# Fitting a two-helix minibinder to a DUF1828 protein

The surface this binder covers combines a helical face, the exposed side of neighbouring strands, and a proline-containing loop. It belongs to a DUF1828 domain-containing protein from Schleiferilactobacillus harbinensis. The 68-residue binder lays its first helix mainly along the target's helical face and its second across the strands.

Target sequence: MQTTFQFSCIDDSHIRFNTPLTAPYGDGITLLITAHDDDRFLVSDQGYTIWNLESRGISMTRSGSARFDQLQKIVHNNYADFDPATLNIFMAGTRAVLPTMINAVLNTVLTVSDFAFSKVFLPE

Starting binder: MRRRRRYRRFLRFLRRQVRFLRDALEEFSEKFSGAKDRKVFLKELAKYLEKVIKVIQKSYKKFLKEMK

This is the structural model for those sequences.
């Protein structure tokens, strides 16, 4: 269970960022920063955001559904990418763009989590 | 409504930390733009982020006190 903010270098090519996104209410966000050989980087949530929602009964990925349309809109509005095969919310780019990439992926994950969490766990 | 308001306050706090992190990373990128080796760059980034996270942790502890 993730209960705090943490950055950790897990090997020569990976930094993990953990947050207590929903503390005290739940599981935290985890992001992975991957460094590639050509000075390129990938920032990804490793599919955990959508996987966690679906494991709680919140389907976000059914083709043609309103929730899937909203997911695509959130991803687009935050300049991130979404891969439905892996469930990854991600952004790739060069070293110079890395701060923007981290910001884009984190904001996308937060917005998706807020949307789904508000509809299921904190009803009005 | 109390639970919803507390959740919204937490999300607003978290978005502020994300903005702070972005700004800190931009400063790091400007100062460490000359690294030749991605392993050296990633190592230095990790060290810098450990410092940034200490600031975020202090702010988070204060935030949690205010939420009680």
């Amino acid at each position: 269970m993730q209960t705090t903010f943490q950055f950790s270098c897990i090997d020569d090519s990976h930094i993990r960022f953990n947050t207590p996104l929903t503390a005290p209410y739940g599981d935290g966000i985890t992001l992975l920063i991957t460094a590639h050989d050509d000075d390129r980087f990938l920032v990804s949530d490793q599919g955990y955001t959508i996987w966690n929602l679906e494991s709680r009964g919140i389907s976000m990925t059914r083709s043609g559904s309103a929730r899937f349309d909203q997911l695509q809109k959130i991803v687009h509005n935050n300049y991130a990418d979404f891969d439905p095969a892996t469930l990854n919310i991600f952004m790739a780019g060069t070293r110079a763009v890395l701060p923007t990439m981290i910001n884009a992926v984190l904001n996308t994950v937060l917005t998706v989590s807020d949307f789904a969490f508000s509809k299921v766990f904190l009803p009005e | 409504m109390r639970r919803r308001r507390r959740y919204r306050r937490f999300l607003r706090f978290l978005r502020r930390q994300v903005r702070f992190l972005r700004d800190a990373l931009e400063e790091f990128s400007e100062k460490f733009s000359g690294a030749k080796d991605r392993k050296v760059f990633l190592k230095e980034l990790a060290k810098y982020l450990e410092k940034v996270i200490k600031v975020i942790q202090k702010s988070y502890k204060k935030f949690l006190k205010e939420m009680k």

Every structure here is computed, and every verdict on binding comes from a prediction about the interface, not a measurement. Each step makes one or two swaps in the binder and is compared with the reference, the best design so far.

## The strands and their rim

Step 1 makes R38→Q and K39→E. What the pair does, basically, is leave predicted binding as it was. The binder's R38 and K39 form salt bridges with the target's D37 and D12. Q38 instead hydrogen-bonds to the backbone of target H36, while E39 puts a negative charge beside D12. The bridges seem dispensable, perhaps because water competes for exposed charges. The reference stays.

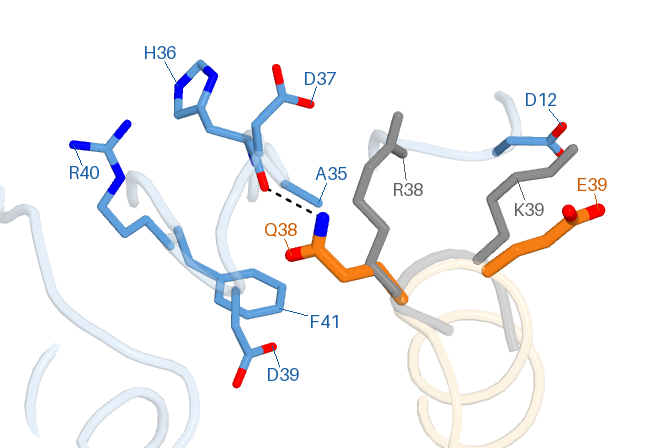
R38→Q and K39→E near target D12, H36 and D37, with old side chains gray, new ones orange and target residues blue. Throughout, dashed lines are the polar contacts of just the one model drawn; the discussion ignores those that don't recur across predictions.

Step 2 makes L49→Y. Predicted engagement of the target wanes sharply, and the swap is dropped. The binder's L49 rests against target F7, whereas the variant cannot be placed reliably. A larger, hydroxyl-bearing ring may not fit this greasy spot.

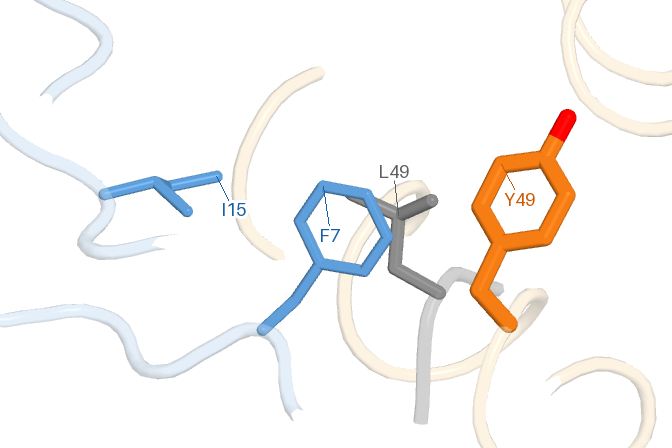
L49→Y beside target F7 and I15.

## The first helix and the target's loop

Step 3 combines L14→I and E26→Q. Set against the reference, this variant is a much weaker predicted binder and is discarded. The binder's L14 lies among target F5, L21 and L110, while E26 only grazes P99. With no trustworthy model of the variant complex, we cannot say what goes missing or which swap is responsible.

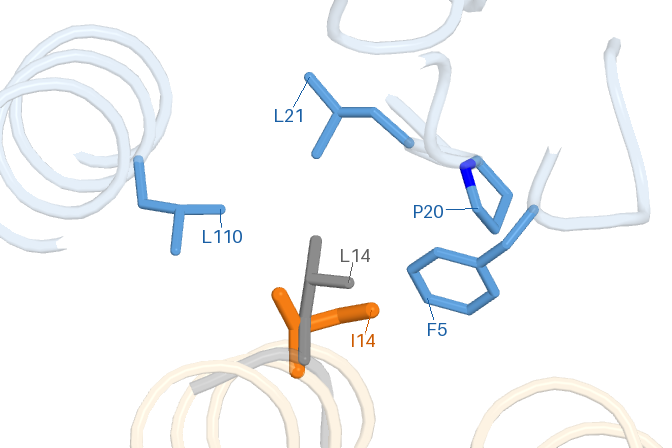
L14→I among target F5, P20, L21 and L110.

Step 4 makes Y7→L. What this does, basically, is reduce predicted binding, so tyrosine stays. The binder's Y7 leans on target F117, and the leucine variant's placement is uncertain. Leucine may lack the reach and flat face that suit an aromatic neighbour.

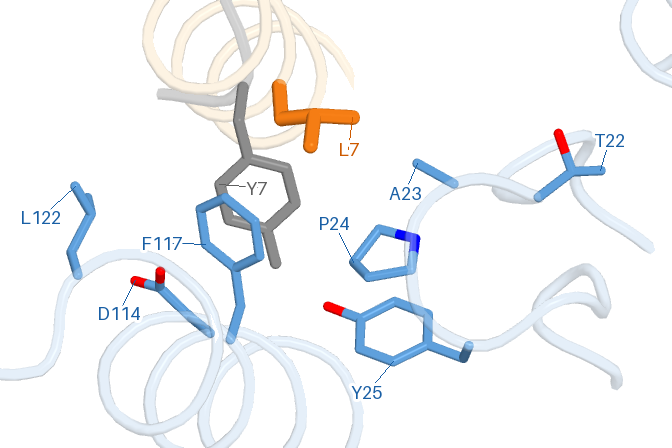
Y7→L near target P24, D114, F117 and L122.

Step 5 combines L14→E and A35→I. Predicted engagement intensifies greatly, and this variant becomes the reference. Binder position 14 trades its hydrophobic contacts for a hydrogen bond to the backbone of target T22. Position 35 keeps its backbone bond to target R95, and binder Y7 gains a hydrogen bond to D114. A carboxylate is a good partner for a loop's exposed backbone NH groups and could help fix the helix in place, though the two swaps cannot be credited separately.

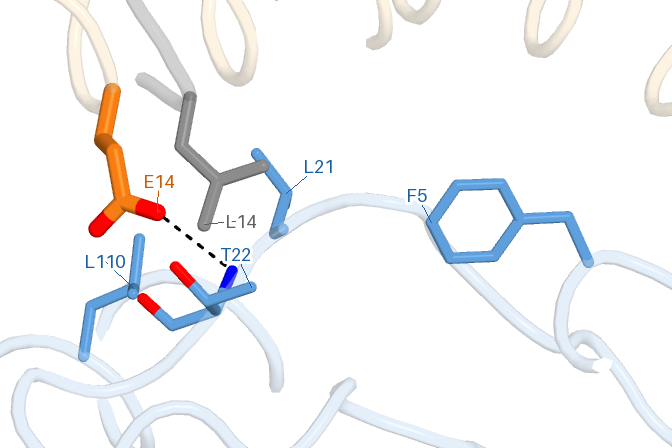
L14→E near target F5, L21, T22 and L110.

Step 6 makes V18→I. Set against the reference, this variant is a stronger predicted binder, and it takes over. The binder's V18 contributes a backbone hydrogen bond to target N103, whereas I18 nestles against target L21, L106 and N107. Binder L11 and R15 also gain contact with L110. The extra carbon probably fills space that valine leaves open.

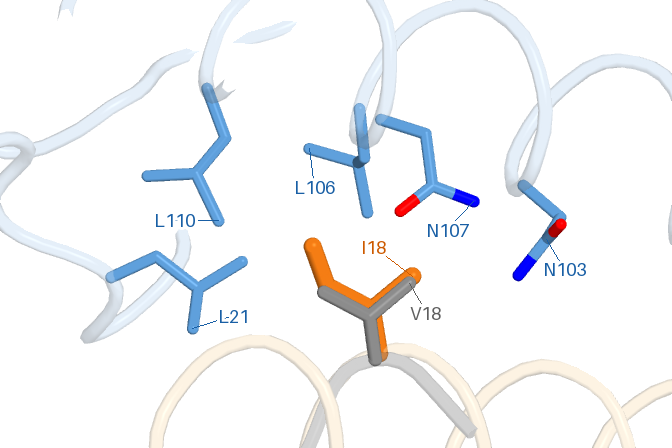
V18→I among target L21, N103, L106, N107 and L110.

## Where both helices meet the target

Step 7 combines E50→W and Y60→F. What they do, basically, is reduce predicted binding, and neither is kept. Binder W50 touches target F7, as E50 does. Binder Y60 lies against target P20 and L21 and hydrogen-bonds to the P20 backbone, but F60 merely brushes P20. A looser hold on the loop could explain the loss, although the bulky tryptophan may contribute.

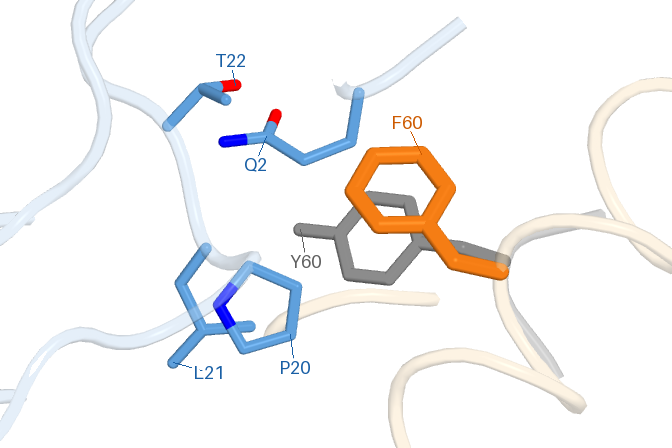
Y60→F beside target P20, L21 and T22.

Step 8 combines L25→R and Y60→M. Predicted engagement falls steeply, so the reference stands. The binder's L25 covers target P99 and I102, and the variant has no dependable bound arrangement. Arginine brings charge to a nonpolar patch, while methionine removes both ring and hydroxyl at position 60. Either could be costly.

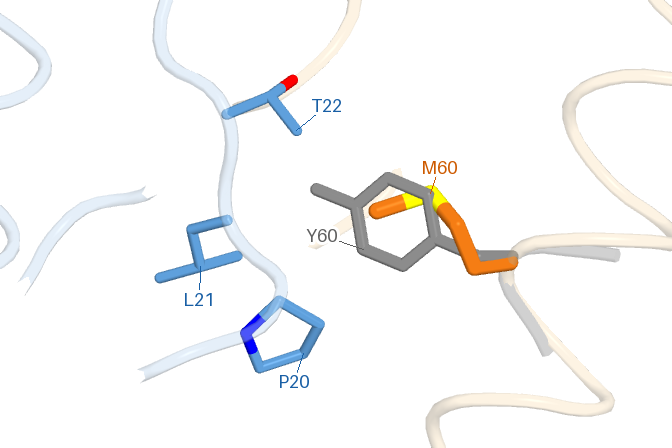
Y60→M near target P20, L21 and T22, with the variant laid onto the earlier design's pose.

Step 9 combines R3→M and L21→F. This variant is predicted to bind far more weakly than the reference and is set aside. Binder M3 makes fuller contact with target L122 than R3 does. Binder L21 touches target F17, but F21 meets I102 and L106 instead. Meanwhile binder E14 loses target L21 and ends up near the like-charged D114. The larger ring may push the helix out of position, though it is not tested alone.

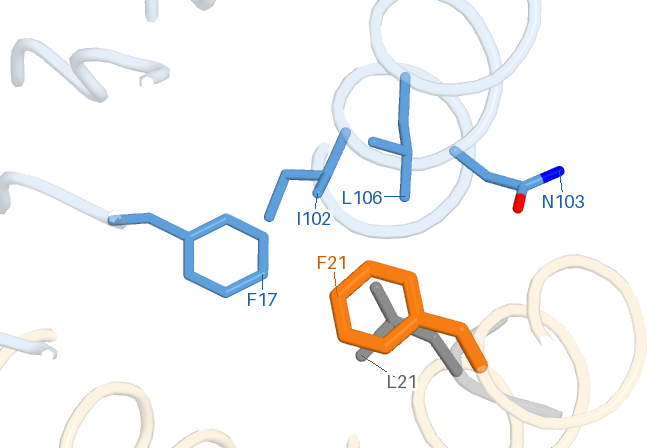
L21→F among target F17, I102, N103 and L106.

Step 10 makes L42→V. What this does, basically, is cut predicted binding heavily, so leucine stays. The binder's L42 spans target S13, I15 and A35, while valine reaches only I15. The shorter side chain probably leaves a hollow unfilled, and new hydrogen bonds from binder R15 and R38 do not make up the difference.

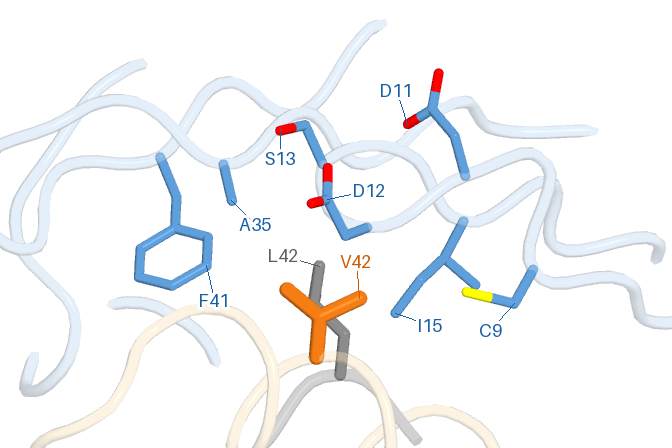
L42→V near target S13, I15, A35 and F41.

Step 11 combines E14→N and E50→I. Predicted engagement wanes greatly, and both swaps are dropped. In the reference, binder E14 hydrogen-bonds to both the backbone and side chain of target T22. The shorter, neutral N14 bonds to the backbone of target L21 instead. Binder I50 has less contact with target F7 than E50 does, and Y7 loses its bond to D114. This fits a role for glutamate at the loop without isolating it.

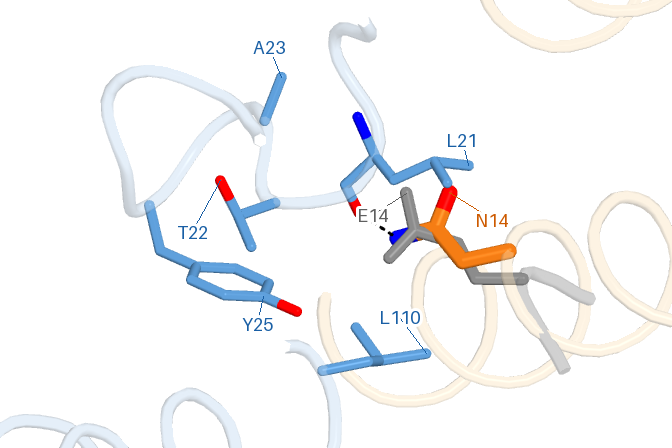
E14→N beside target L21, T22 and A23.

## The helical face and the nearby strands

Step 12 makes R22→L. Set against the reference, this variant is a much weaker predicted binder and goes no further. The binder's R22 lies along target N103, and the variant yields no convincing complex. Arginine's long stem and polar tip may suit this partly polar surface, but that contact hardly explains so large a loss.

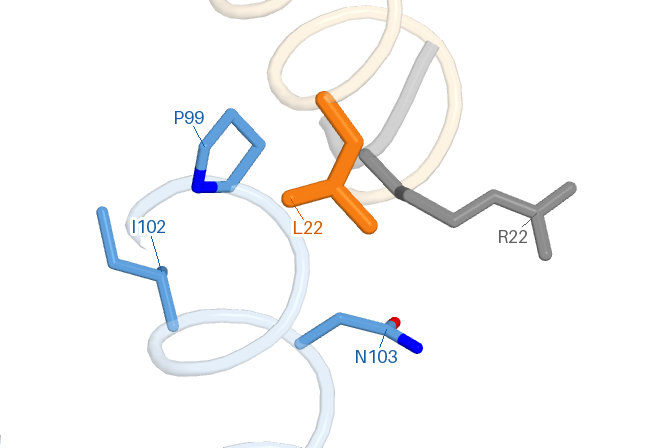
R22→L near target P99, I102 and N103.

Step 13 combines S29→L and I53→L. What they do, basically, is boost predicted binding, giving a new reference. Binder S29 scarcely reaches target P99, whereas L29 covers R95, A96 and P99. Binder L53 keeps the contacts I53 has with target F17 and P20 but gives up F7. Added coverage at position 29 is a plausible cause, although leucine also favors a helix more than isoleucine does, so both may help.

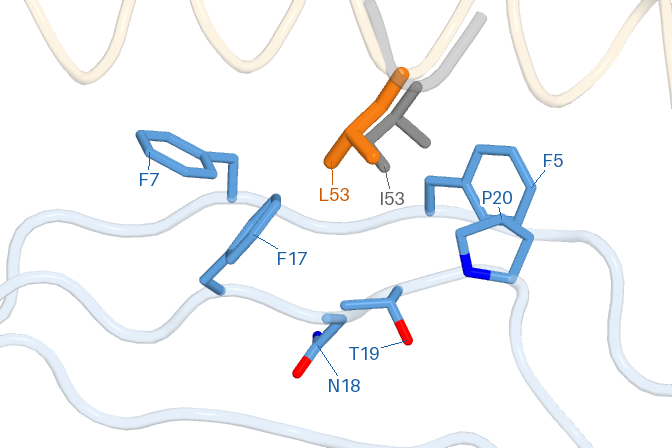
I53→L near target F5, F7, F17 and P20.

## The margins of the interface

Step 14 combines F10→E and L42→M. Predicted engagement persists essentially unchanged, and the reference stays. Binder E10 touches target A23, as F10 does. M42 keeps leucine's partners and adds target D12 and H14. Binder Y60 moves its hydrogen bond from the target's P20 backbone to T22. The wider contact brings no evident net gain.

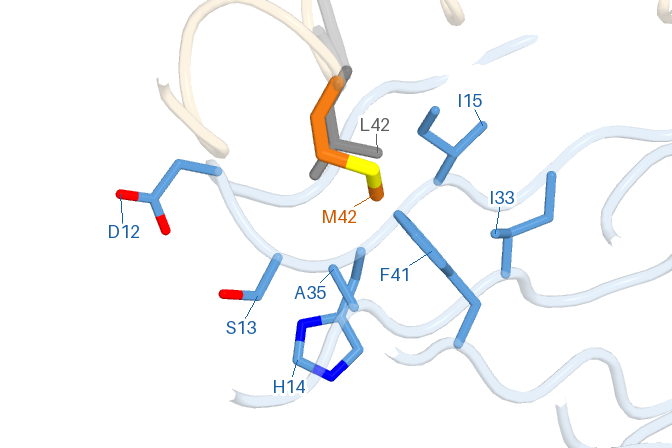
L42→M among target D12, S13, H14, I15 and A35.

Step 15 combines F10→E and K62→E. This variant is predicted to bind about as well as the reference and is not adopted. Binder E10 now leaves target A23 and just skims T22, while position 62 has no lasting contact with either side chain. Binder R8 gains a salt bridge to target D114, and Y60 loses its P20 hydrogen bond. A second neutral result suggests that position 10 does not need its ring.

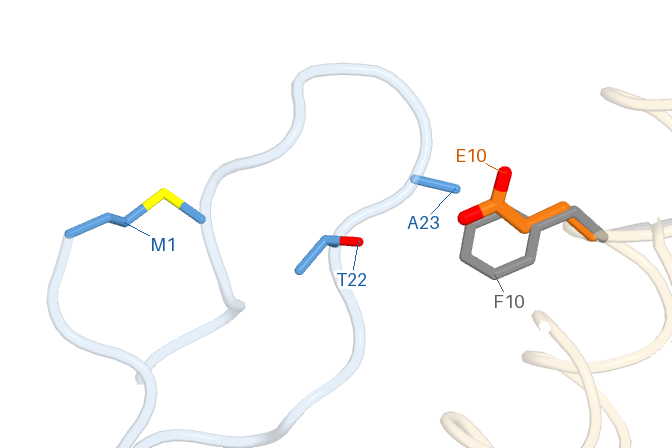
F10→E near target M1, T22 and A23.

Step 16 makes L42→M alone. What this does, basically, is leave predicted binding where it is, so leucine remains. Methionine again adds target D12 and H14 to S13, I15 and A35, while binder R38 loses its bridge to D37. Unlike valine, methionine seems long enough to fill the hollow.

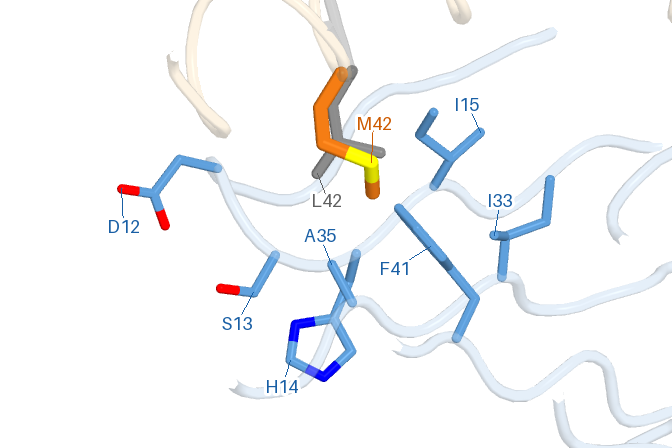
L42→M near target S13, I15, A35 and F41.

Step 17 combines L11→M and L29→M. Predicted engagement holds about steady, and the reference is retained. Binder M11 keeps leucine's contacts with target L110 and D114, and M29 keeps R95 and P99 but loses A96. New salt bridges from binder R8 and R15 to D114 bring no net benefit. Both sites appear to accept a flexible hydrophobic residue of similar size.

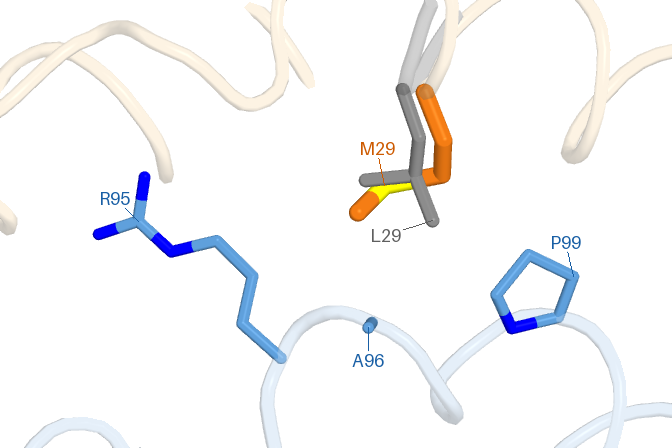
L29→M beside target R95, A96 and P99.

Step 18 combines L42→Y and A46→V. Set against the reference, this variant is a far weaker predicted binder and is discarded. Binder Y42 extends to target D12, H14 and F41 and hydrogen-bonds to the backbones of S13 and A35. V46 presses on target F7 and I15, which alanine barely reaches. Yet binder L45 loses I15 and L49 loses F17. The combined bulk may prop the second helix away from the strands.

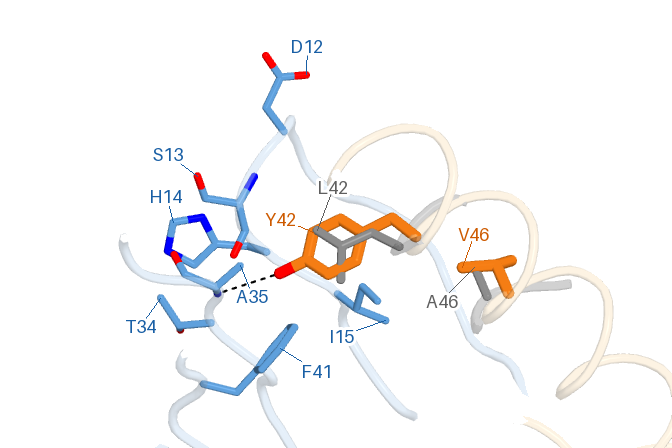
L42→Y and A46→V near target S13, H14, I15, A35 and F41.

## The whole interface

The best design is the one from step 13, carrying L14→E, V18→I, S29→L, A35→I and I53→L. Its modelled interface is confident, and it is predicted to bind far better than the starting design.

Final binder: MRRRRRYRRFLRFERRQIRFLRDALEEFLEKFSGIKDRKVFLKELAKYLEKVLKVIQKSYKKFLKEMK

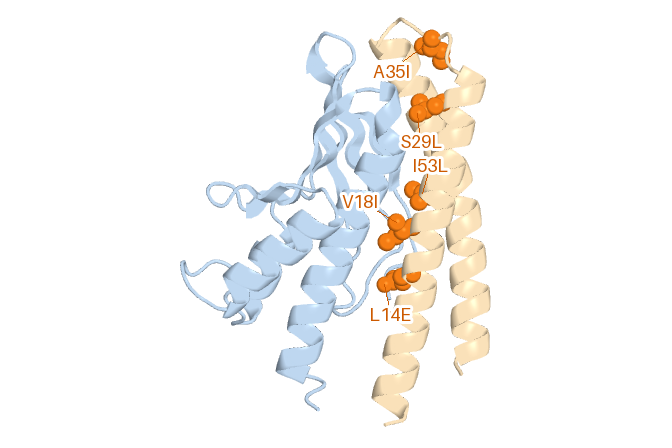
The final complex, with the target pale blue, the binder pale orange and side chains that differ from the start as orange spheres.

On the first helix, the predictions favor tyrosine at binder position 7, against target F117 and D114, isoleucine at 18, against L106 and N107, and arginine at 22, along N103. Paired swaps give less direct support for glutamate at 14, bonding to the target's T22 loop, and for leucines at 21, 25 and 29, covering F17, I102 and P99.

On the second helix, they favor medium-sized hydrophobic side chains: leucine or methionine at 42 over target I15, and leucine at 49 over F7 and F17. Leucine at 53 and tyrosine at 60, beside target P20, also belong to the best design, though neither is tested alone. Binder positions 10, 38, 39 and 62 look permissive.

The predictions argue against shortening position 42 or putting tyrosine at 49 and, more tentatively, against a ring at 21, charge at 25 or extra bulk at 42 and 46 together. They favor a close fit along both helices over added contacts or salt bridges for their own sake.